# Reading a Basic Helix: A Nanobody Against TonB

An arginine makes a demanding neighbour: it is long and positively charged, with a flat end that can pair with an acid or lie against a nonpolar side chain. The site studied here has one at its heart, on a helix that also offers a lysine and a second arginine. Beside the helix lie a strand and a loop with more nonpolar surface.

The target is the energy transducer TonB from Paracoccaceae, possibly one domain of it. TonB proteins pass energy from the inner membrane to transporters in the outer membrane. The binder is a nanobody, numbered sequentially along the chain shown.

Target sequence: MARPEREKAIKAATPDAEPSSSSVEAASTQPQSSAASRAGATDAKAQWGAAIRKRVERRKAYPRAAQGANGEVVVRMVIGTTGSLESVSVTRSSGNVELDKAALAAVRRAGRFPKAPEALEGNRHVFSLPIRFSP

Starting binder sequence: EVQLVESGGGLVQPGGSLRLSCAASDYSIRLDLMGWYRQAPGKGREFVAAILSGGITLYADSVKGRFTISRDNSKNTVYLQMNSLRAEDTAVYYCAADSISDPDYDYWGQGTQVTVSS

In silico complex, binder last:
């Protein structure tokens, strides 16, 4: 089943620069909690981003007014800790206003997103999400 | 309920200019996209220009370089400066807007006539 690759594609929308912690391997059994905490937070962030993308993709609808145009819209989303959509804007237009509108509508219809995982700090989270349209 | 009110249409000679305005009547609604469409007699409604959240502007190819869209965020008002007008620009011009509060509905004005004739 090739479905897992779609969930992992969100890594590009959430840059992960976590360095390897190989330098502390000498006492791996005792300090395992700090490495596990960073690995858990990285996994939680990736899973949360995947859930956000999946909700938006479920609400995506090809607009008839775009008359068969293909395109990609990149949106910037700000999502609060509770999963509330605090803002959305287009950061890269497809060049077609109907596709740009459809991308914004998909994000707004997805509406409430899952709560942020407790491992993530901060009260606002920014995602850059490409949304592709094909007839 | 938001009402969009267009103004500034009229009769103008080829090569002339007009400035259209569209004001939203309800300041409690956040309008994330505002723009202009037009409909000539016997034709479908076509896109002219839009200004998106974040300030990105889009233009139909037929008006690029001649029309400029702008927005006064403090007044929920969008403007369309139309220069170098041609006979083929003759149409009813409609203001349109989207809102995050009501994502399934577009708001439309009643339209303003622009006639380009010598």
């Amino acid at each position: 089943m090739a479905r897992p690759e779609r969930e992992k594609a969100i890594k590009a929308a959430t840059p992960d620069a976590e360095p390897s912690s190989s330098s502390v391997e000498a006492a791996s059994t005792q300090p395992q909690s700090s490495a596990a905490s960073r690995a858990g937070a990285t996994d939680a962030k990736a899973q949360w981003g995947a859930a956000i993308r999946k909700r938006v993709e479920r609400r995506k609808a090809y607009p008839r007014a775009a008359q068969g145009a293909n395109g990609e819209v990149v949106v910037r989303m700000v999502i609060g800790t509770t999963g509330s959509l605090e803002s959305v804007s287009v950061t890269r237009s497809s060049g077609n206003v109907e596709l740009d509108k459809a991308a914004l509508a998909a994000v707004r219809r997805a509406g409430r997103f899952p709560k942020a995982p407790e491992a993530l700090e901060g009260n606002r989270h920014v995602f850059s999400l490409p949304i592709r349209f094909s007839p | 309920e938001v009402q969009l009110v267009e103004s500034g249409g009229g009769l103008v000679q080829p090569g002339g200019s007009l400035r259209l305005s569209c004001a939203a009547s309800d300041y409690s609604i956040r309008l994330d996209l505002m723009g202009w469409y037009r409909q000539a007699p016997g034709k479908g409604r076509e896109f002219v220009a839009a200004i998106l959240s974040g300030g990105i502007t889009l233009y139909a190819d037929s008006v690029k370089g001649r029309f400029t869209i702008s927005r006064d965020n403090s007044k929920n008002t969008v403007y369309l400066q139309m220069n170098s007008l041609r006979a083929e620009d003759t149409a009813v011009y409609y203001c349109a807007a989207d809102s995050i509060s009501d994502p399934d509905y577009d708001y439309w004005g009643q339209g303003t006539q622009v006639t380009v004739s010598s």

Every structure and every outcome described here is computed; nothing has been measured in a laboratory.

The central arginine is the target's Arg108. In the starting model, the binder's Asp32 forms a salt bridge with it, while Ile100 and Pro103 pack against it. Binder Asp104 pairs with target Arg109, and binder Asp106 with target Lys101. The starting design is the first reference; a variant replaces it only if predicted to bind better.

## CDR2 along the strand and loop

Binder Leu52 and Ser53 sit in CDR2, making only light contact: Leu52 with target Val90 and Asp100, Ser53 with target Val88 and Ser89. True or false: L52Y and S53Y together would boost the binder's affinity for the target.

False; predicted affinity stays about level, and the reference stands. Tyr52 now packs on Val90 and Asp100 and hydrogen-bonds to Asp100, but Tyr53 finds no steady partner. The gain at one position may be offset by the idle bulk at the other.

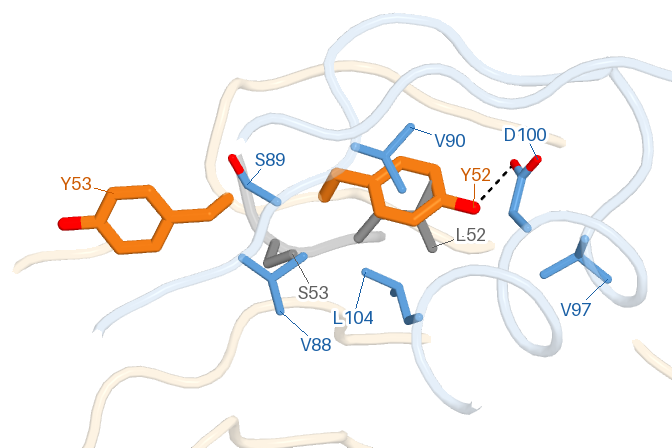
Close-up of L52Y and S53Y, with the old side chains gray, the new ones orange, and target residues including Val88, Ser89, Val90 and Asp100 blue. Here and below, any dashes link polar atoms that lie close in one sampled model; some don't hold up in repeat predictions, and the text doesn't count them.

Farther along CDR2, binder Leu58 packs on the target's Gly95 and Val97. Any binding benefit from L58M?

None. It's a large predicted liability, and the reference stays. The model no longer places the interface reliably, so contacts cannot explain the fall; methionine's longer, more flexible chain may suit this spot less well.

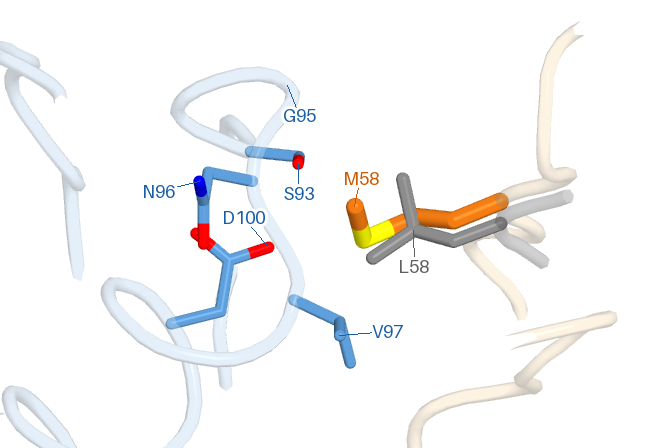
Close-up of L58M, with target residues Ser93, Gly95, Asn96, Val97 and Asp100.

Binder Ile56 rests on the strand, against target Val90 and Thr91. What happens to binding of the target when the binder carries I56F?

Binding probably deteriorates, and by a lot, so the reference is unchanged. Again the modelled placement is too uncertain to interpret. Phenylalanine is nonpolar too, so its larger size is one possible problem.

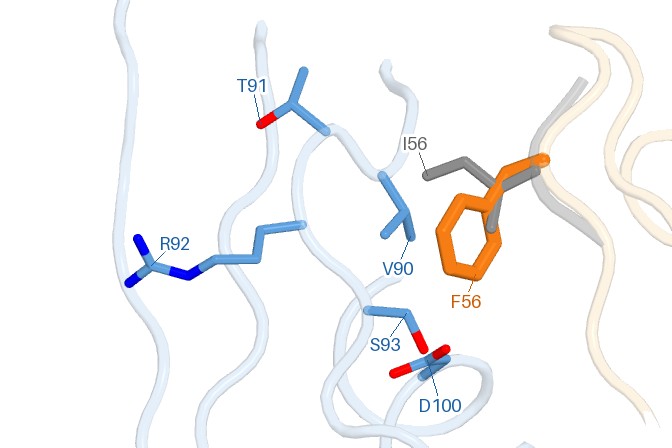
Close-up of I56F, laid onto the earlier design's pose, with target residues Val90, Thr91, Arg92, Ser93 and Asp100.

## CDR1 and CDR3 around the helix

Binder Leu33, in CDR1, packs on target Lys101; binder Ile100, in CDR3, packs on target Arg108. Is binding to the target diminished in the variant with L33F and I100D?

No; it is predicted to be greatly enhanced, and this variant becomes the reference. Phe33 reaches Val97 as well as Lys101, while Asp100 touches Arg108 only lightly. Ile56 also gains contact with target Arg92. The broad aromatic ring may help, as may an acid near an arginine, but this trial cannot divide the credit.

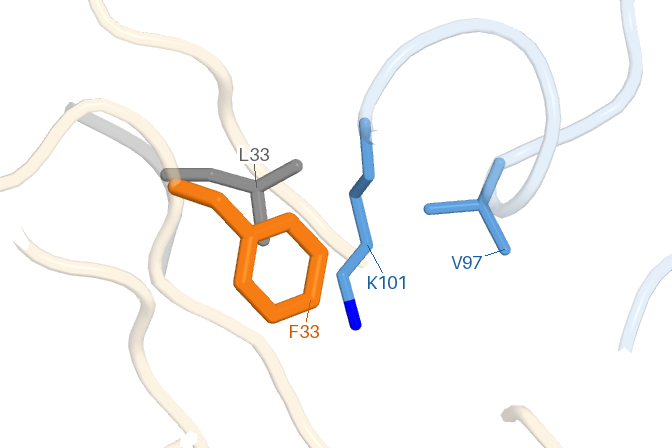
Close-up of L33F, with the old binder laid onto the new pose and target residues Val97 and Lys101.

In the new reference, binder Asp32 packs on target Leu104 and keeps its salt bridge with Arg108. Binder Tyr105, in CDR3, hydrogen-bonds to target Arg3. True or false: D32N with Y105F would boost the binder's affinity for the target.

False; predicted affinity goes down, and the reference is kept. Asn32 still packs on Arg108 but, being uncharged, forms no salt bridge, and Phe105 has no steady contact. Binder Asp100 gains a salt bridge with Arg108, and Asp104 packs on Arg109, apparently without making up the loss. Which substitution costs more is unclear.

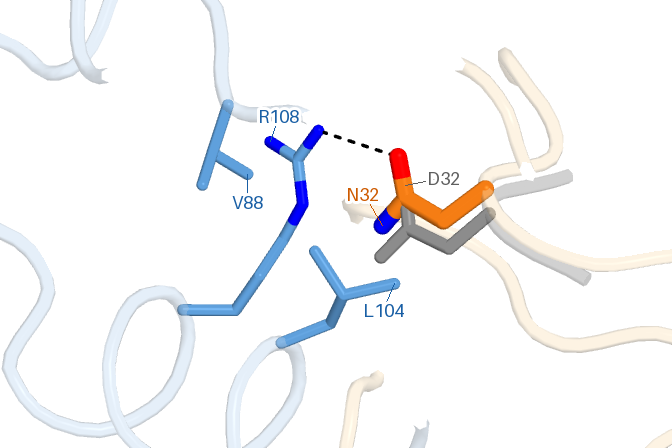
Close-up of D32N, with target residues Val88, Leu104 and Arg108.

## The CDR2 turn and its neighbours

Binder Gly54 has no side chain and only grazes target Ser89 and Val90. Any binding benefit from G54N?

None. It's a liability, predicted to weaken binding severely, so the reference holds. No dependable placement emerges to show why; the room needed by the added side chain may be part of it.

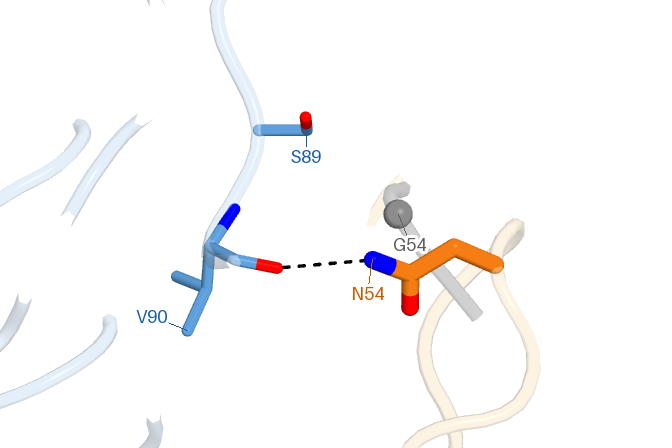
Close-up of G54N, with target residues Ser89 and Val90.

Binder Leu58 still packs on target Gly95 and Val97. What happens to binding of the target when the binder carries L58Y?

Binding probably deteriorates, and the reference remains. Tyr58 packs on target Asn96, Val97 and Asp100, and hydrogen-bonds to that Asp100. The backbone of the binder's own Asp100 also gains a hydrogen bond to Arg108. Yet Leu52 loses target Asp100, and Ile56 loses Thr91 and Arg92. The larger, more polar tyrosine may win its contacts at its neighbours' expense.

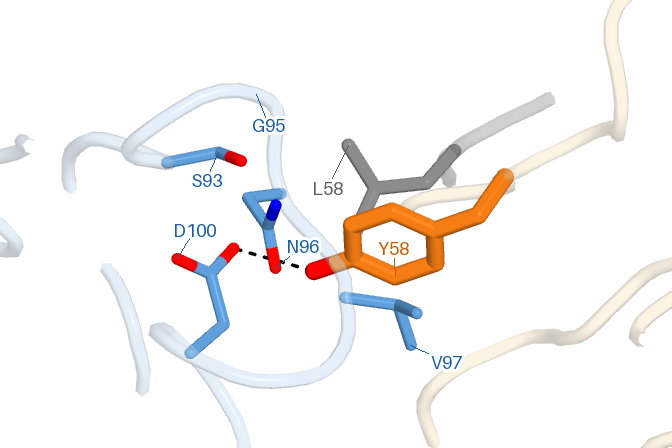
Close-up of L58Y, with target residues Ser93, Gly95, Asn96, Val97 and Asp100.

In the reference, binder Ile56 packs on target Val90, Thr91 and Arg92, and Tyr105 hydrogen-bonds to Arg3. Is binding to the target diminished in the variant with I56P and Y105F?

Yes, diminished, and by a wide predicted margin; the reference stays. Pro56 keeps Val90 and Thr91 but loses Arg92, while Phe105 again lacks a steady contact. Phenylalanine has no hydroxyl to replace tyrosine's hydrogen bond, though the two substitutions' shares cannot be separated.

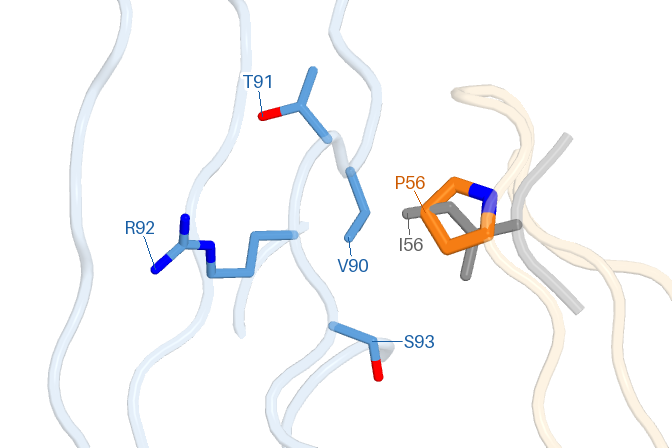
Close-up of I56P, with target residues Val90, Thr91, Arg92 and Ser93.

## CDR3 across the charged face

Binder Pro103 packs on target Ala105, Arg108 and Arg109. True or false: P103A would boost the binder's affinity for the target.

False; predicted affinity goes down, leaving the reference in place. Ala103 still meets both arginines but loses Ala105, as might be expected of a smaller side chain. A new hydrogen bond from the backbone of binder Ser99 to Arg108 does not appear to compensate.

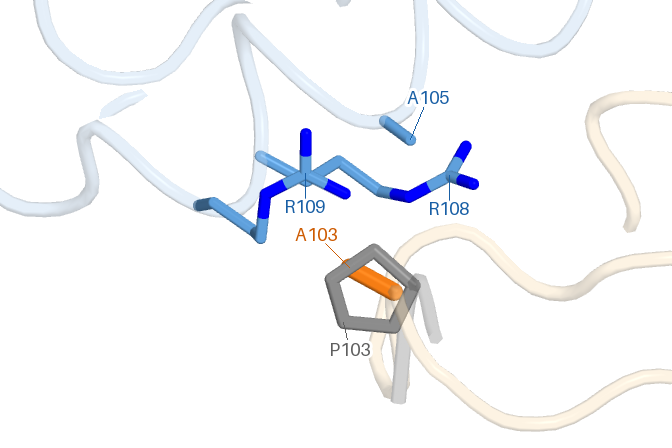
Close-up of P103A, with target residues Ala105, Arg108 and Arg109.

Next door, binder Asp104 holds a salt bridge with target Arg109. Any binding benefit from D104M?

None. It's a liability, with a large predicted loss, and the reference is retained. Met104 makes only slight contact with Arg109, and Ile56 loses Arg92. Methionine carries no charge to pair with the arginine, which probably accounts for part of the drop.

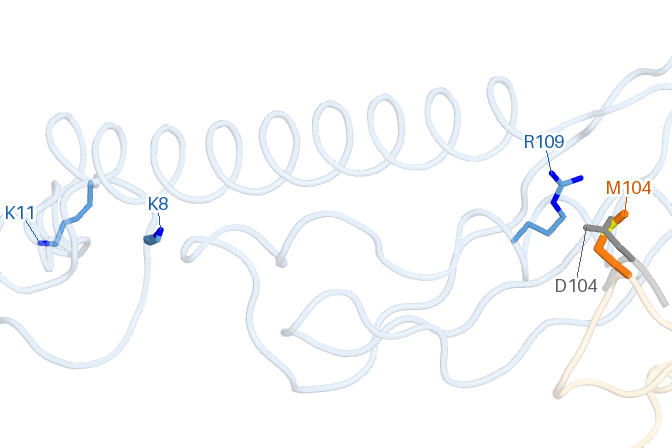
Close-up of D104M, with target residues Lys8, Lys11 and Arg109.

Binder Asp106 forms a salt bridge with target Lys101. What happens to binding of the target when the binder carries D106T?

Binding probably improves, and this variant becomes the reference. The contacts do not explain it: Thr106 makes only a glancing contact with Lys101, and Leu58 loses its packing on Val97. An apparent salt bridge is evidently no guarantee that an acid is the favored choice.

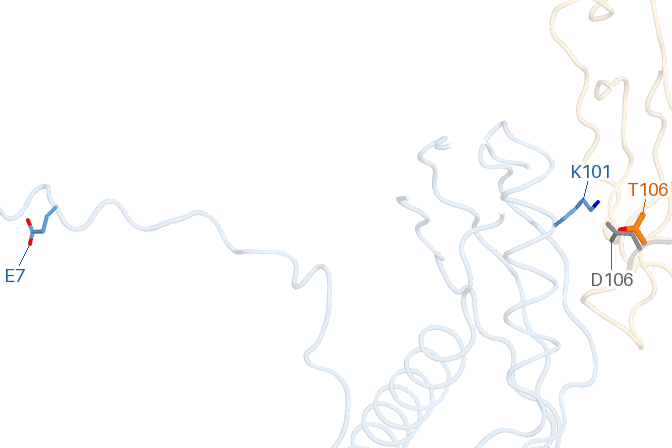
Close-up of D106T, with target residues Glu7 and Lys101.

## CDR2 between strand and helix

In this reference, binder Leu52 packs on target Val90 and Asp100, and Leu58 on Gly95. Is binding to the target diminished in the variant with L52D and L58V?

Yes, diminished, and severely by prediction; the reference does not change. The interface cannot be placed with confidence. An acid at position 52 would probably sit poorly near the target's own Asp100, but the pairing leaves each substitution's share unknown.

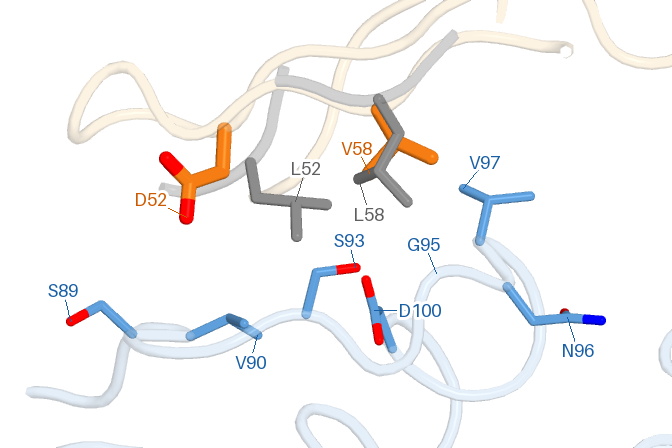
Close-up of L58V and L52D, laid onto the earlier design's pose, with target residues including Val90, Gly95, Asn96, Val97 and Asp100.

Binder Leu52 thus still packs on target Val90 and Asp100. True or false: L52F would boost the binder's affinity for the target.

True, predicted affinity goes up, and the variant becomes the reference. Phe52 keeps both contacts and adds Lys101 and Leu104, while Leu58 packs on Val97 once more. The larger nonpolar ring probably covers more of the surface between strand and helix.

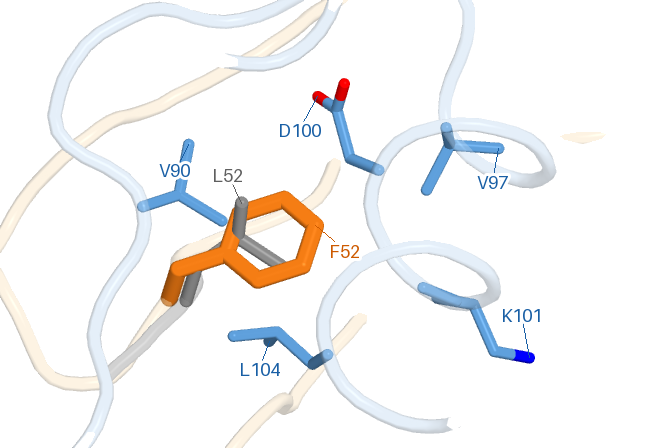
Close-up of L52F, with target residues Val90, Val97, Asp100, Lys101 and Leu104.

Binder Leu58 now packs on target Gly95, Asn96 and Val97. Any binding benefit from L58A?

None. It's a liability, and a large one by prediction; the reference stands. The binder adopts a different modelled placement, with Ala58 against Val88 and Leu104. Alanine is probably too small to fill leucine's place by the loop.

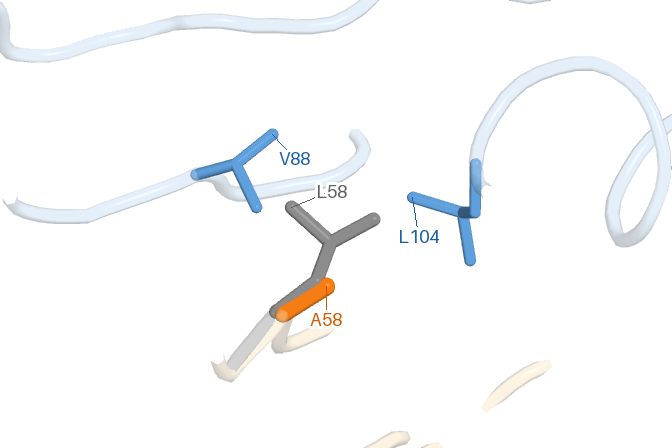
Close-up of L58A, with the old binder laid onto the new pose and target residues Val88 and Leu104.

## The centre of the interface

Binder Phe33 packs on target Val97 and Lys101. What happens to binding of the target when the binder carries F33Y?

Binding probably deteriorates, so the reference keeps its phenylalanine. Tyr33 packs on the same two residues, so the contacts do not account for the loss. The added polar hydroxyl may be unwelcome here.

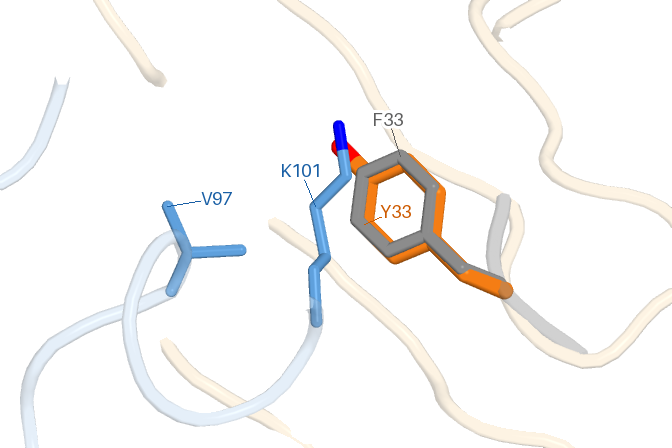
Close-up of F33Y, with target residues Val97 and Lys101.

Binder Ala50, at the start of CDR2, lies close to target Val97 but scarcely contacts it. Is binding to the target diminished in the A50V variant?

Yes, diminished, with a large predicted drop, and the reference is unchanged. Val50 does pack on Val97, but Phe52 loses Lys101. The extra bulk may disturb its surroundings more than its own contact helps.

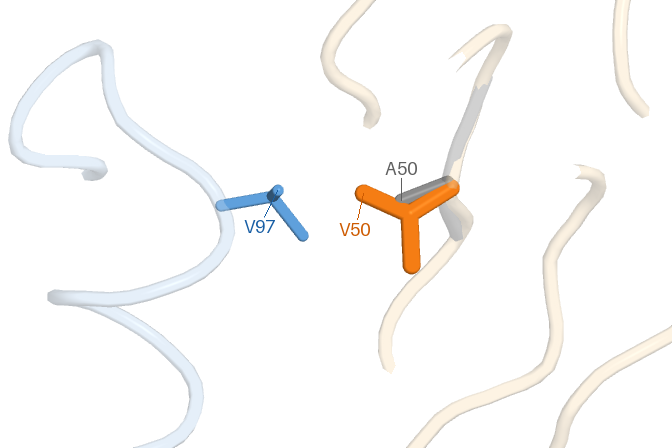
Close-up of A50V, with the old binder laid onto the new pose and target residue Val97.

Binder Phe52 packs on target Val90, Asp100, Lys101 and Leu104. True or false: F52H would boost the binder's affinity for the target.

False; predicted affinity goes down sharply, and the reference stays. His52 keeps Val90 and Asp100, and adds a hydrogen bond to Asp100, but loses Lys101 and Leu104. Ile56 also loses Val90. The backbone of binder Asp100 gains a hydrogen bond to Arg108, apparently too little to offset the change to a smaller, more polar ring.

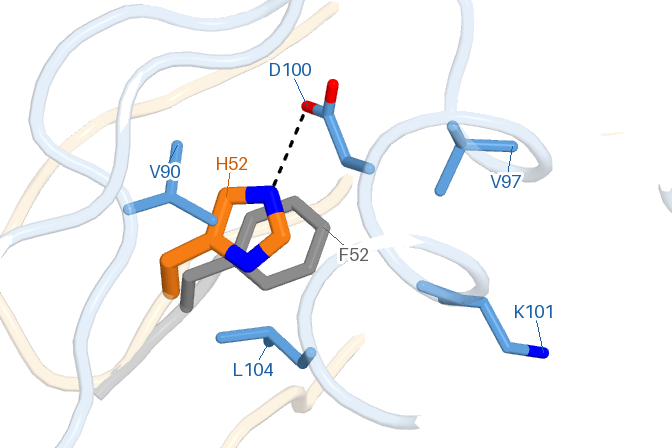
Close-up of F52H, with target residues Val90, Val97, Asp100, Lys101 and Leu104.

The best design overall is therefore the L52F variant, which also carries L33F, I100D and D106T. It is predicted to bind far better than the starting design.

Final binder sequence: EVQLVESGGGLVQPGGSLRLSCAASDYSIRLDFMGWYRQAPGKGREFVAAIFSGGITLYADSVKGRFTISRDNSKNTVYLQMNSLRAEDTAVYYCAADSDSDPDYTYWGQGTQVTVSS

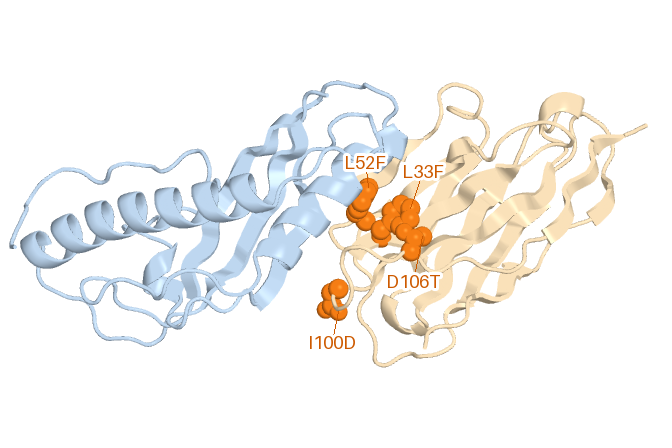
The whole final complex, with the target pale blue, the binder pale orange, and the side chains that differ from the start shown as orange spheres.

## What this target wants from a binder

The predictions favor a nonpolar centre framed by well-placed acids. At binder positions 33 and 52, phenylalanine is the favored choice, covering Val97, Lys101 and the neighbouring helix surface; tyrosine at 33 and histidine at 52 both fare worse. Position 58 favors leucine beside the loop: methionine, tyrosine and alanine all lose ground, and valine fails in company with L52D. Isoleucine suits position 56 on the strand better than phenylalanine; proline's own effect remains unresolved.

Around the arginines, Asp104 has the clearest support as a charged partner. Asp32 pairs with Arg108, but its replacement was tested only alongside Y105F. Asp100 arrived with L33F, so its separate value is also unknown. Pro103 is favored over alanine. At position 106, threonine is preferred to aspartate, and in the final model it hydrogen-bonds to Lys101.

What to avoid is added bulk at Ala50 or Gly54, and trading nonpolar cover for a single new hydrogen bond at 52 or 58. Tyr105 is best kept for now, since both variants lacking it fell, though each also carried another substitution.